# Substitutions in a minibinder against a bacterial glycosidase

The target is a glycosidase from the Terrabacteria group.

Target sequence: MKEPAIERLGVVMEPLEGVKREAGGVLNPGGARGPDGELYLFPRLVEAPNYSRIGIARVVFDGDRPVGVERLGCALEPATTFERNGRTAGCEDPRVSFIAELGLYVMVYAAYGPRGPRLALAVSEDCLNWRRLGPVLFAYEERWEADFNLFDNKDAFFFPQPVPDPDGEPALALVHRPDFDVGGSEPFVTLPRGITEQRPGMWISYVSLRSARRAPSALVHARKHRPLAFSKHPWEKVKIGGGTPPVLTPHGWLVIYHGVTGRMVRNLDHQPRVRYCAGVMVLDVRDPLRVLYRSEKPILEPEGEEESKGVVDNVVFPTALDPRSGGIMDVYYGMADTRIGAARLRVAEE

Starting binder sequence: MLREKLKKLSSVEAAKEILKLFSKAFYDNLKPPEEVTDEDMDLLFQFVKELREIYEKYIDDEDFVDKIVDLFEKYRKLLEERR

Predicted starting complex, target first:
Amino acid sequence: MKEPAIERLGVVMEPLEGVKREAGGVLNPGGARGPDGELYLFPRLVEAPNYSRIGIARVVFDGDRPVGVERLGCALEPATTFERNGRTAGCEDPRVSFIAELGLYVMVYAAYGPRGPRLALAVSEDCLNWRRLGPVLFAYEERWEADFNLFDNKDAFFFPQPVPDPDGEPALALVHRPDFDVGGSEPFVTLPRGITEQRPGMWISYVSLRSARRAPSALVHARKHRPLAFSKHPWEKVKIGGGTPPVLTPHGWLVIYHGVTGRMVRNLDHQPRVRYCAGVMVLDVRDPLRVLYRSEKPILEPEGEEESKGVVDNVVFPTALDPRSGGIMDVYYGMADTRIGAARLRVAEE
Amino acid sequence: MLREKLKKLSSVEAAKEILKLFSKAFYDNLKPPEEVTDEDMDLLFQFVKELREIYEKYIDDEDFVDKIVDLFEKYRKLLEERR
Repeated sequence: MKEPAIERLGVVMEPLEGVKREAGGVLNPGGARGPDGELYLFPRLVEAPNYSRIGIARVVFDGDRPVGVERLGCALEPATTFERNGRTAGCEDPRVSFIAELGLYVMVYAAYGPRGPRLALAVSEDCLNWRRLGPVLFAYEERWEADFNLFDNKDAFFFPQPVPDPDGEPALALVHRPDFDVGGSEPFVTLPRGITEQRPGMWISYVSLRSARRAPSALVHARKHRPLAFSKHPWEKVKIGGGTPPVLTPHGWLVIYHGVTGRMVRNLDHQPRVRYCAGVMVLDVRDPLRVLYRSEKPILEPEGEEESKGVVDNVVFPTALDPRSGGIMDVYYGMADTRIGAARLRVAEE
Repeated sequence: MLREKLKKLSSVEAAKEILKLFSKAFYDNLKPPEEVTDEDMDLLFQFVKELREIYEKYIDDEDFVDKIVDLFEKYRKLLEERR
């Protein structure tokens, strides 16, 4: 695959002045085309000191160019004990996939509660009305001698259609990014057996297609955990994580992911010395654990004031792709944890 | 014996081992995966919370291993009572 081209389209959503629930930023939106063909974003909305909701916004286009949003309220307000934490609460950083086999939009978000960030699911038939399914529950598998339910986890999304699992069976697949924290607050929790990489990286786990067809609640039961990718290049040397849900292309499953460099400072809410960039992976349709293409350099780096200065400086954080036509797709991404931008990605069909 | 096995390890390694042993016991006695709810996981998360409290307070104590074995046996009994 040739290196994809990307062009910035500008800011599409900023915090409204005087609106308390947006005063800490609007960022990191999930996205999906609804049954009406409209493009919906599901931004994280931050109220001080650090209370996050997931909103709903319809993208406004001028011709084929996204130019702004119409706010439609909230998809999720933190309500359950697994996503409330005293003075803070978090339904954070959602990704949304339409799973045609189920006829459902599936949101995966970071639920920030007393146990730290855990993955949780919600579903919708129309992008407007959302119901919770609860936290993801990872099967305990003796091969790993580690319990994935005990780790912080973020940056997750489903594939939009069944893919082969490690046994060759059709399944619904969840990309996620566990943080094993092997020197942090849980020193008695170990890396999965045979895994020596301590930096957070991307994994795939699988949900039974048959079970999910009977009841959407089965989507929370993830199994057959396999590593996908770890940090490799200097621009992503601190950690990587999933960005945008997969889009099928002639080259395979296209995923935009993020990579972090700089210096993480333990126990700070807003990291002063980090740099978040984005790259592309293409995964094999016959086995999504096979990476067919991976960016050697970022396709998107913090640039200009809107991406370099904000609540967290130097962040571009892609979270949604909107396929267009002719190998074109629009990327929606968080800018410095403060606002939302769009960029146009062009993938050669050859 | 569990206590004797763990006393051969460093306190950190003993804590790692006892969590592995409890996790296996917990999941061996859990419902089929498709039936598990978040509430069914409460006993495991409570064990981990108490293990962390013992770890933070007593990691350097001579009786650290005895304390985590006592915790394990308390929670293993609770698992048996749920059967």

All structures and changes in binding described here are computed, and none has been confirmed by measurement.

1. The first variant puts valine in place of the binder's Ala15 and arginine in place of Lys16. Both original residues rest against the target's Phe188, and the lysine also touches Thr190. With these substitutions, the binder is predicted to rank far below the starting design, which remains the current lead. No reliable bound arrangement emerges. Crowding near Phe188 is conceivable, but there are no contacts to test the idea.

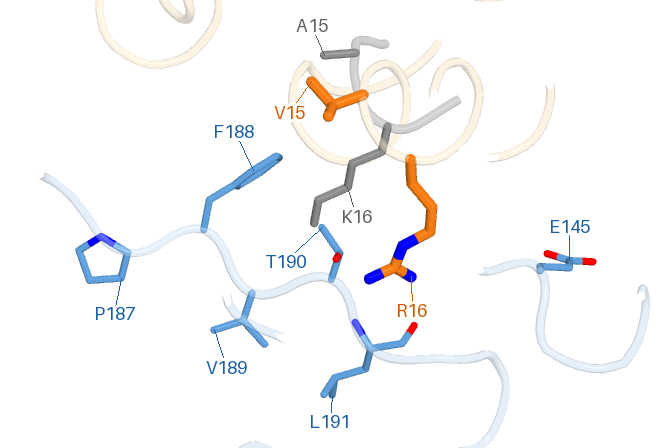
Val15 and Arg16 near target residues Glu145 and Pro187 to Leu191, with old side chains gray, new ones orange and the target's residues blue. Here and below, any dashes link polar atoms that lie close in one sampled model; a bond that most other predictions lack is treated as absent in the text.

2. Phenylalanine replaces Leu19, which lies against the target's Leu150, Phe188 and Val189, and glutamine replaces Asp42, which forms a salt bridge with the target's Arg115. The computed verdict is a greatly impaired binder. Phe19 keeps Leu150 and Phe188 but loses Val189, while neutral Gln42 only grazes Arg115. A flat ring may fit this hydrophobic patch less well than branched leucine, although the two substitutions are not tested separately.

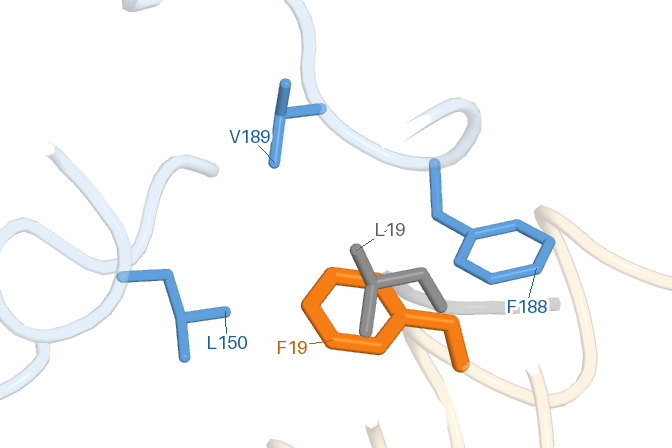
Phenylalanine in place of Leu19, with target residues Leu150, Phe188 and Val189.

3. Glycine takes the place of Asp38, which pairs with the target's Arg115 and Arg118 and touches Pro135. Phenylalanine takes the place of Leu51, a neighbor of the target's Phe188. Calculations indicate that the pair strongly disfavors complex formation. Gly38 makes no lasting contact, and although Phe51 still meets Phe188, the binder shifts. Its Arg52 trades a salt bridge with Glu186 for a hydrogen bond to the target's Val182 backbone. Either a helix loosened by glycine or the bulk of the new ring could be responsible.

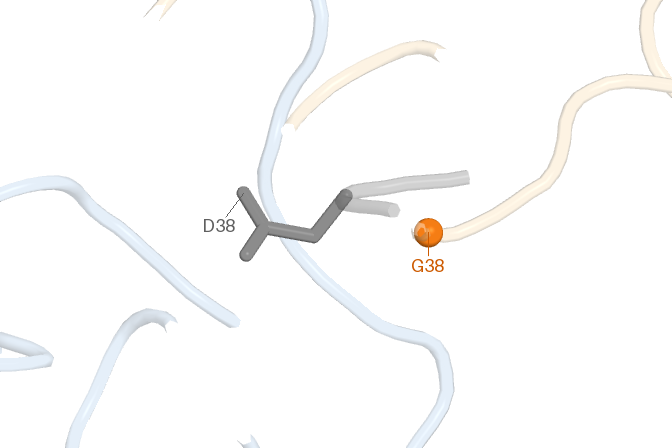
Glycine in place of Asp38, with the earlier binder superimposed on the new pose and no target residue near enough to draw.

4. Tryptophan stands in place of Lys20, which only brushes the target's Glu145 and Thr190, and leucine in place of Asp38, the partner of Arg115 and Arg118. Following these substitutions, the binder is expected to bind much less tightly. Trp20 scarcely reaches Tyr140 and Glu142. Leu38 settles against Phe82 and Pro135 but cannot pair with arginine, and the binder's Lys16 and Arg52 both lose Phe188. The new nonpolar contact apparently does not repay these losses.

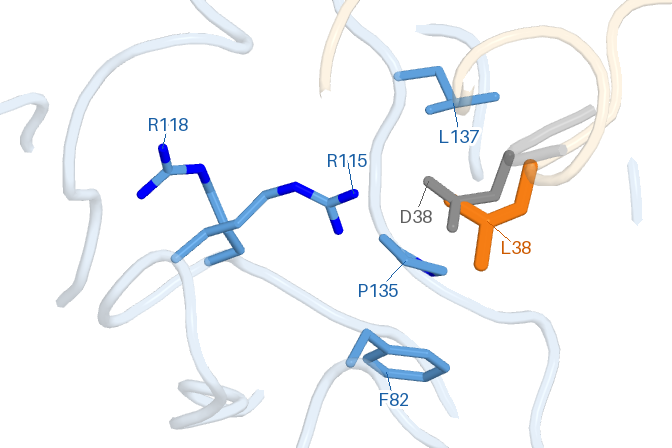
Leucine in place of Asp38, with target residues Phe82, Arg115, Arg118, Pro135 and Leu137.

5. Glutamate replaces Pro33, a loop residue whose backbone hydrogen-bonds to the target's His221. Tyrosine replaces Phe45, which lies in the third helix against the target's Arg115, Arg118, Asn149 and Leu150. This variant is predicted to associate more readily and becomes the current lead. Glu33 forms a salt bridge with Arg214, touches Ser211 and bonds through its backbone to Ser217. Tyr45 retains Arg115 and Leu150 while adding hydrogen bonds to Arg118 and the Asn149 backbone. Elsewhere, the binder's Ser23 gains a hydrogen bond to Asp147, and Asp38 gives up its salt bridge with Arg115. Both new side chains find polar partners, so either or both may explain the gain.

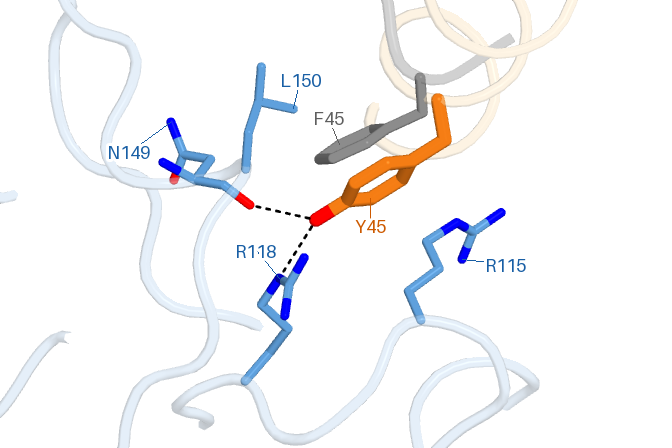
Tyrosine in place of Phe45, with target residues Arg115, Arg118, Asn149 and Leu150.

6. Tyrosine goes in place of Ala15 and phenylalanine in place of Tyr55. Both original residues touch the target's Phe188, and Tyr55 also covers Pro187. So modified, the binder likely ranks far below the current lead. Both new rings reach Phe188, but position 55 loses Pro187, and the binder's Leu19 loses Phe188 and Val189. Both larger residues tried at position 15 belong to poor variants, suggesting limited room, though the missing hydroxyl at 55 may also matter.

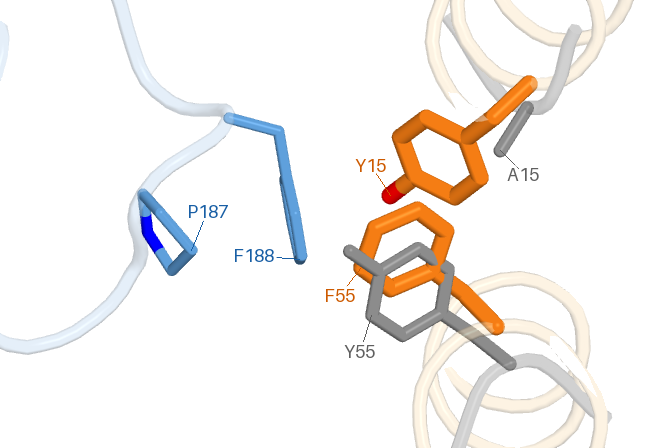
Tyr15 and Phe55 beside target residues Pro187 and Phe188.

7. Serine replaces Tyr27, which in the current lead rests on the target's Leu137 and Ala139, and asparagine replaces Glu56, which has no persistent target contact. The predicted verdict is an improved binder, and both substitutions are carried forward. Ser27 sits against Tyr140 and hydrogen-bonds to its backbone, while Asn56 stays clear of the target. A short polar side chain plausibly suits this stretch of backbone, but an indirect effect of removing the charge at 56 cannot be excluded.

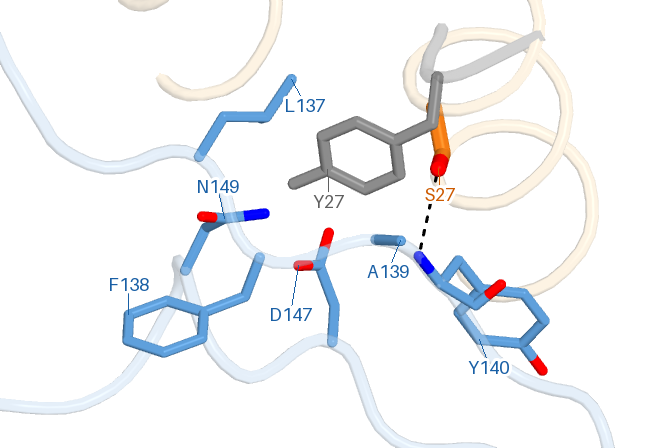
Serine in place of Tyr27, with target residues Leu137 to Tyr140, Asp147 and Asn149.

8. Asparagine takes the place of Ser23, which touches the target's Tyr140 and hydrogen-bonds to Asp147. Glycine takes the place of Leu30, a loop residue lying on the target's Leu137. The calculations indicate that complex formation is strongly disfavored. They yield no dependable pose, so any explanation is tentative: asparagine may be too large for the serine's site, and glycine removes a hydrophobic side chain while making the loop more flexible.

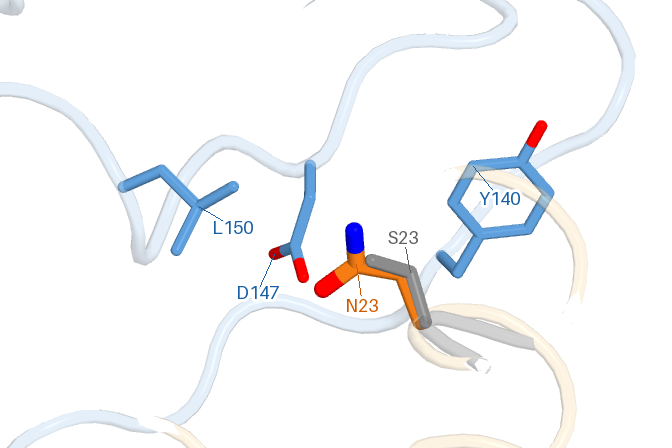
Asparagine in place of Ser23, superimposed on the earlier design's pose, with target residues Tyr140, Asp147 and Leu150.

9. Valine stands in place of Glu33, the salt-bridge partner of the target's Arg214, and lysine in place of Leu51, which adjoins Phe188. After these substitutions, the binder is expected to hold the target far less tightly. Val33 loses the salt bridge and merely skims Ser217 and Ala218. Lys51 still touches Phe188 but brings a charge to a hydrophobic patch. Each is a plausible penalty, and their shares are unknown.

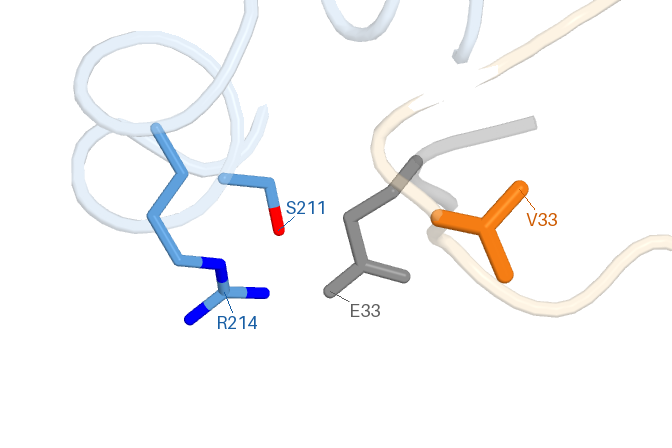
Valine in place of Glu33, with target residues Ser211 and Arg214.

10. Serine replaces both Lys31, whose backbone hydrogen-bonds to the target's His221, and Asp42, which pairs with Arg115. The variant is modelled to associate about as readily as the current lead, which is retained. Ser31 preserves the backbone bond, which needs no particular side chain. Ser42 loses steady contact, so this salt bridge appears dispensable here. That casts more suspicion on Phe19 in the second variant, although glutamine and serine need not behave alike.

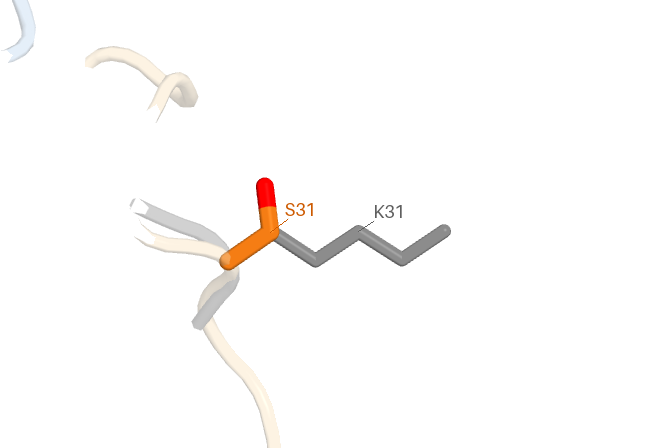
Serine in place of Lys31, with no target residue close enough to draw.

11. Methionine goes in place of Leu19, which spans the target's Leu150, Phe188 and Val189, and tryptophan in place of Lys24, which leans on Tyr140. With this pair, the binder likely ranks below the current lead. Trp24 keeps Tyr140 without finding another partner. Met19, like phenylalanine before it, misses Val189, and the binder's Ala15 loses Phe188. Shape therefore seems to matter at position 19 as well as hydrophobicity.

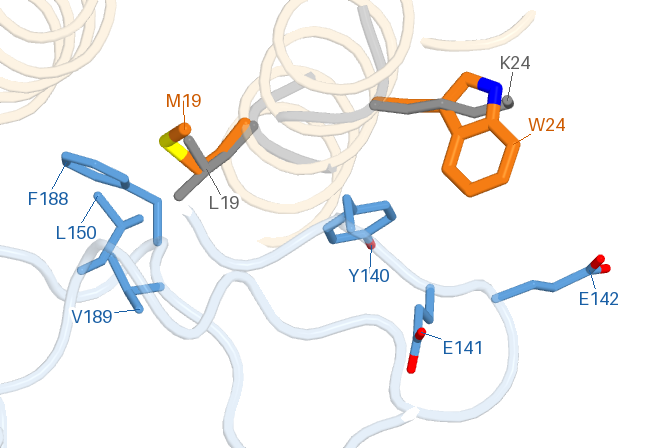
Met19 and Trp24, with target residues Tyr140 to Glu142, Leu150, Phe188 and Val189.

12. Alanine replaces Thr37, a loop residue without stable target contact. Phenylalanine replaces Arg52, which lies along the target's Glu186 and Phe188 and forms a salt bridge with the glutamate. The computed verdict is an impaired binder. Phe52 touches Ser185, Glu186 and Phe188, but a ring cannot supply the charge pairing. That loss is the more visible explanation, though Ala37, still away from the target, could alter the start of the third helix.

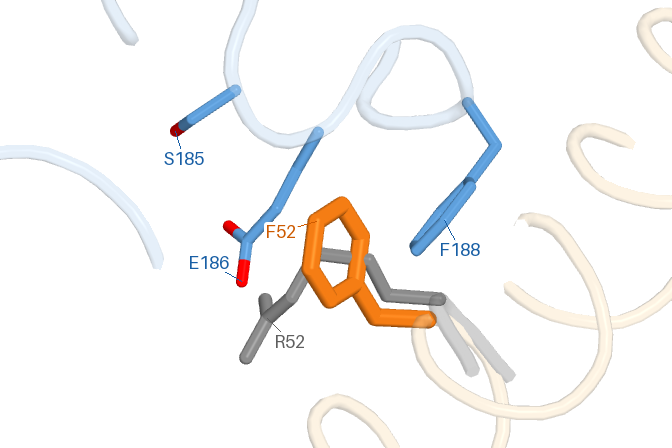
Phenylalanine in place of Arg52, with target residues Ser185, Glu186 and Phe188.

13. Alanine takes the place of Leu19 at the target's Leu150, Phe188 and Val189, and tyrosine the place of Met41, which contacts Pro135, Leu137 and Asn149. Calculations indicate that these substitutions disfavor complex formation. Ala19 hardly reaches Phe188. Tyr41 keeps Pro135 and Leu137 and exchanges Asn149 for Phe82 and Arg115, while the binder's loop loses contacts with Val220 and His221. A gap at position 19 is a likely cost, to which the bulkier tyrosine may add.

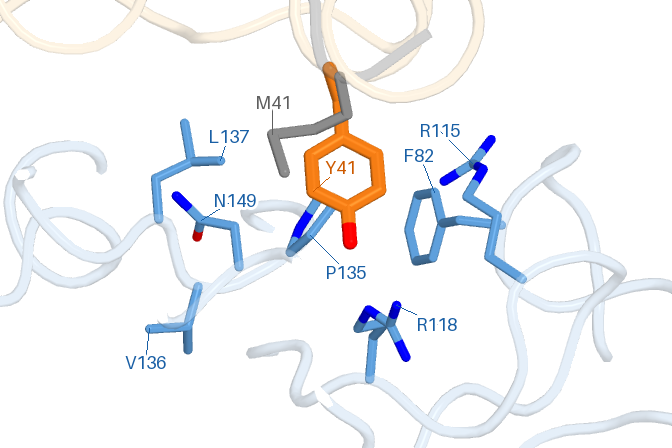
Tyrosine in place of Met41, with target residues Phe82, Arg115, Arg118, Pro135 to Leu137 and Asn149.

14. Leucine stands in place of Ser23, which hydrogen-bonds to the target's Asp147. Serine stands in place of Tyr45, which packs against Arg115 and Leu150 and bonds to Arg118 and Asn149. The resulting binder is expected to bind much less tightly. Leu23 touches Tyr140 and Asp147 but offers no hydroxyl, and Ser45 keeps only Arg115. The binder's Leu19 also loses Leu150 and Val189. Serine is presumably too short to place its hydroxyl where tyrosine does, though either substitution could drive the decline.

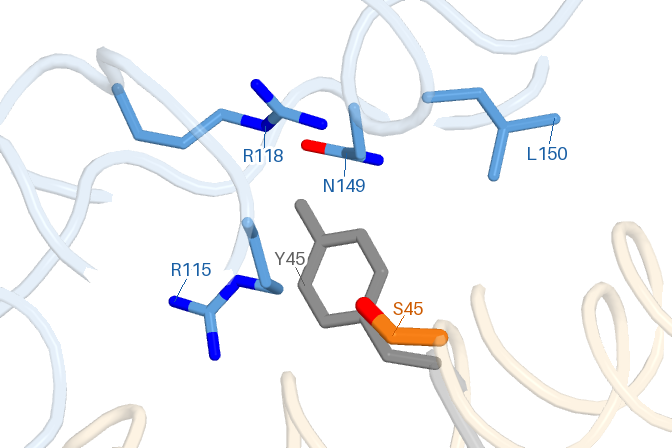
Serine in place of Tyr45, with target residues Arg115, Arg118, Asn149 and Leu150.

15. Isoleucine replaces Val12, which just reaches the target's Pro187, and tryptophan replaces Tyr55, which covers Pro187 and Phe188. This variant is predicted to associate about as readily as the current lead and is not adopted. Both Ile12 and Trp55 lie against Pro187 and Phe188. This edge of the interface seems to accept larger side chains without rewarding the extra contact.

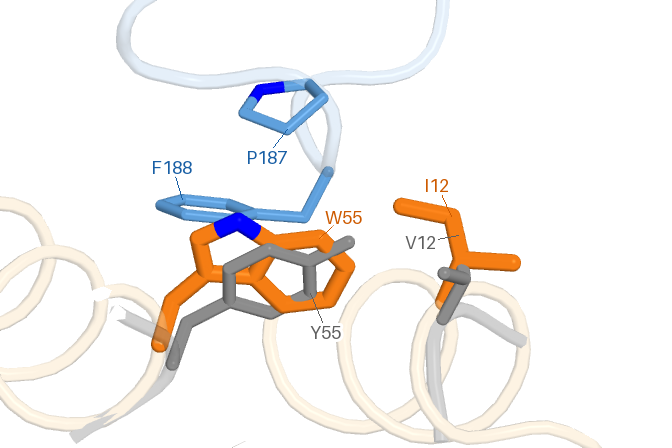
Ile12 and Trp55 beside target residues Pro187 and Phe188.

16. Leucine goes in place of Glu35, which lightly touches the target's Ser217, and tryptophan in place of Leu44, which rests on Leu150. With these substitutions, the binder likely ranks far below the current lead. Leu35 contacts Leu133 and Ser217, and Trp44 contacts Asp147 and Leu150. However, the binder's Met41 loses Asn149 and Tyr45 loses Leu150. The large indole may displace its helical neighbors, although its effect is not isolated.

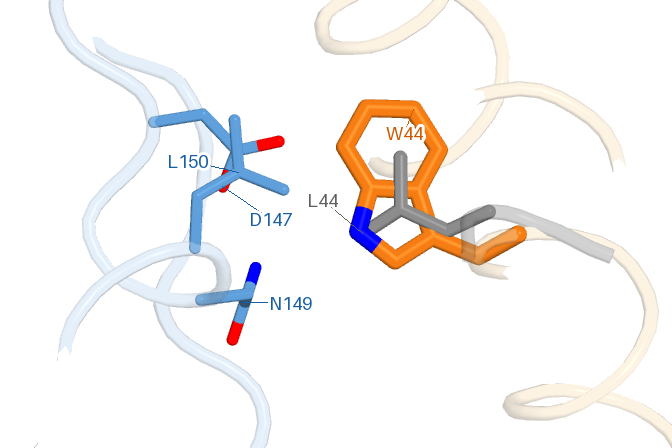
Tryptophan in place of Leu44, with target residues Asp147, Asn149 and Leu150.

The best design overall is the seventh variant, carrying Ser27, Glu33, Tyr45 and Asn56. It is predicted to be a far better binder than the starting design, and its interface is modelled with confidence.

Final binder sequence: MLREKLKKLSSVEAAKEILKLFSKAFSDNLKPEEEVTDEDMDLLYQFVKELREIYNKYIDDEDFVDKIVDLFEKYRKLLEERR

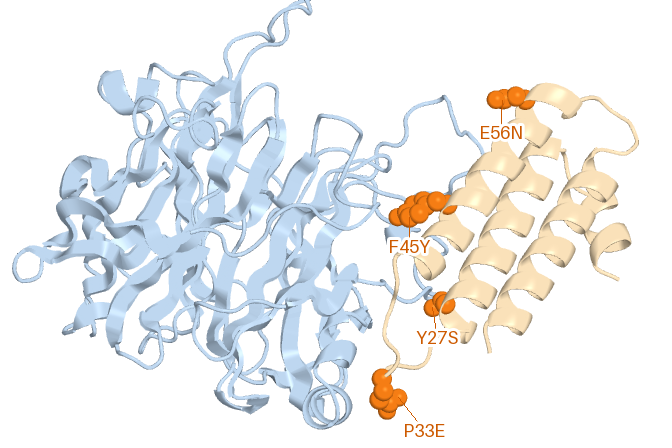
The whole final complex, with the target pale blue, the binder pale orange and the side chains that differ from the start as orange spheres.

Because substitutions come in pairs, the preference at any one position is an inference. The predictions favor a closely fitted hydrophobic surface against the target's Leu150 and Pro187 to Val189. On the binder, this means a small residue at 15, leucine at 19, aliphatic residues at 44, 48 and 51, and tyrosine or tryptophan at 55. The binder's Phe26, Leu30, Val36 and Met41 cover the target's Leu137.

Around this packing, the predictions favor polar groups of the right reach: Ser23 for the target's Asp147, Ser27 for the Tyr140 backbone, and Tyr45 for Arg118 and the Asn149 backbone. They also favor Glu33 opposite Arg214, Arg52 opposite Glu186, and keeping Asp38, which in the final design lies by the target's Thr80 to Phe82. Binder positions 12, 31 and 42 appear more tolerant. The changes to avoid, by these predictions, are extra bulk at 15, 23, 44 or 51, a charge at 51, glycine at 30 or 38, and trading a well-placed polar partner for hydrophobic contact alone.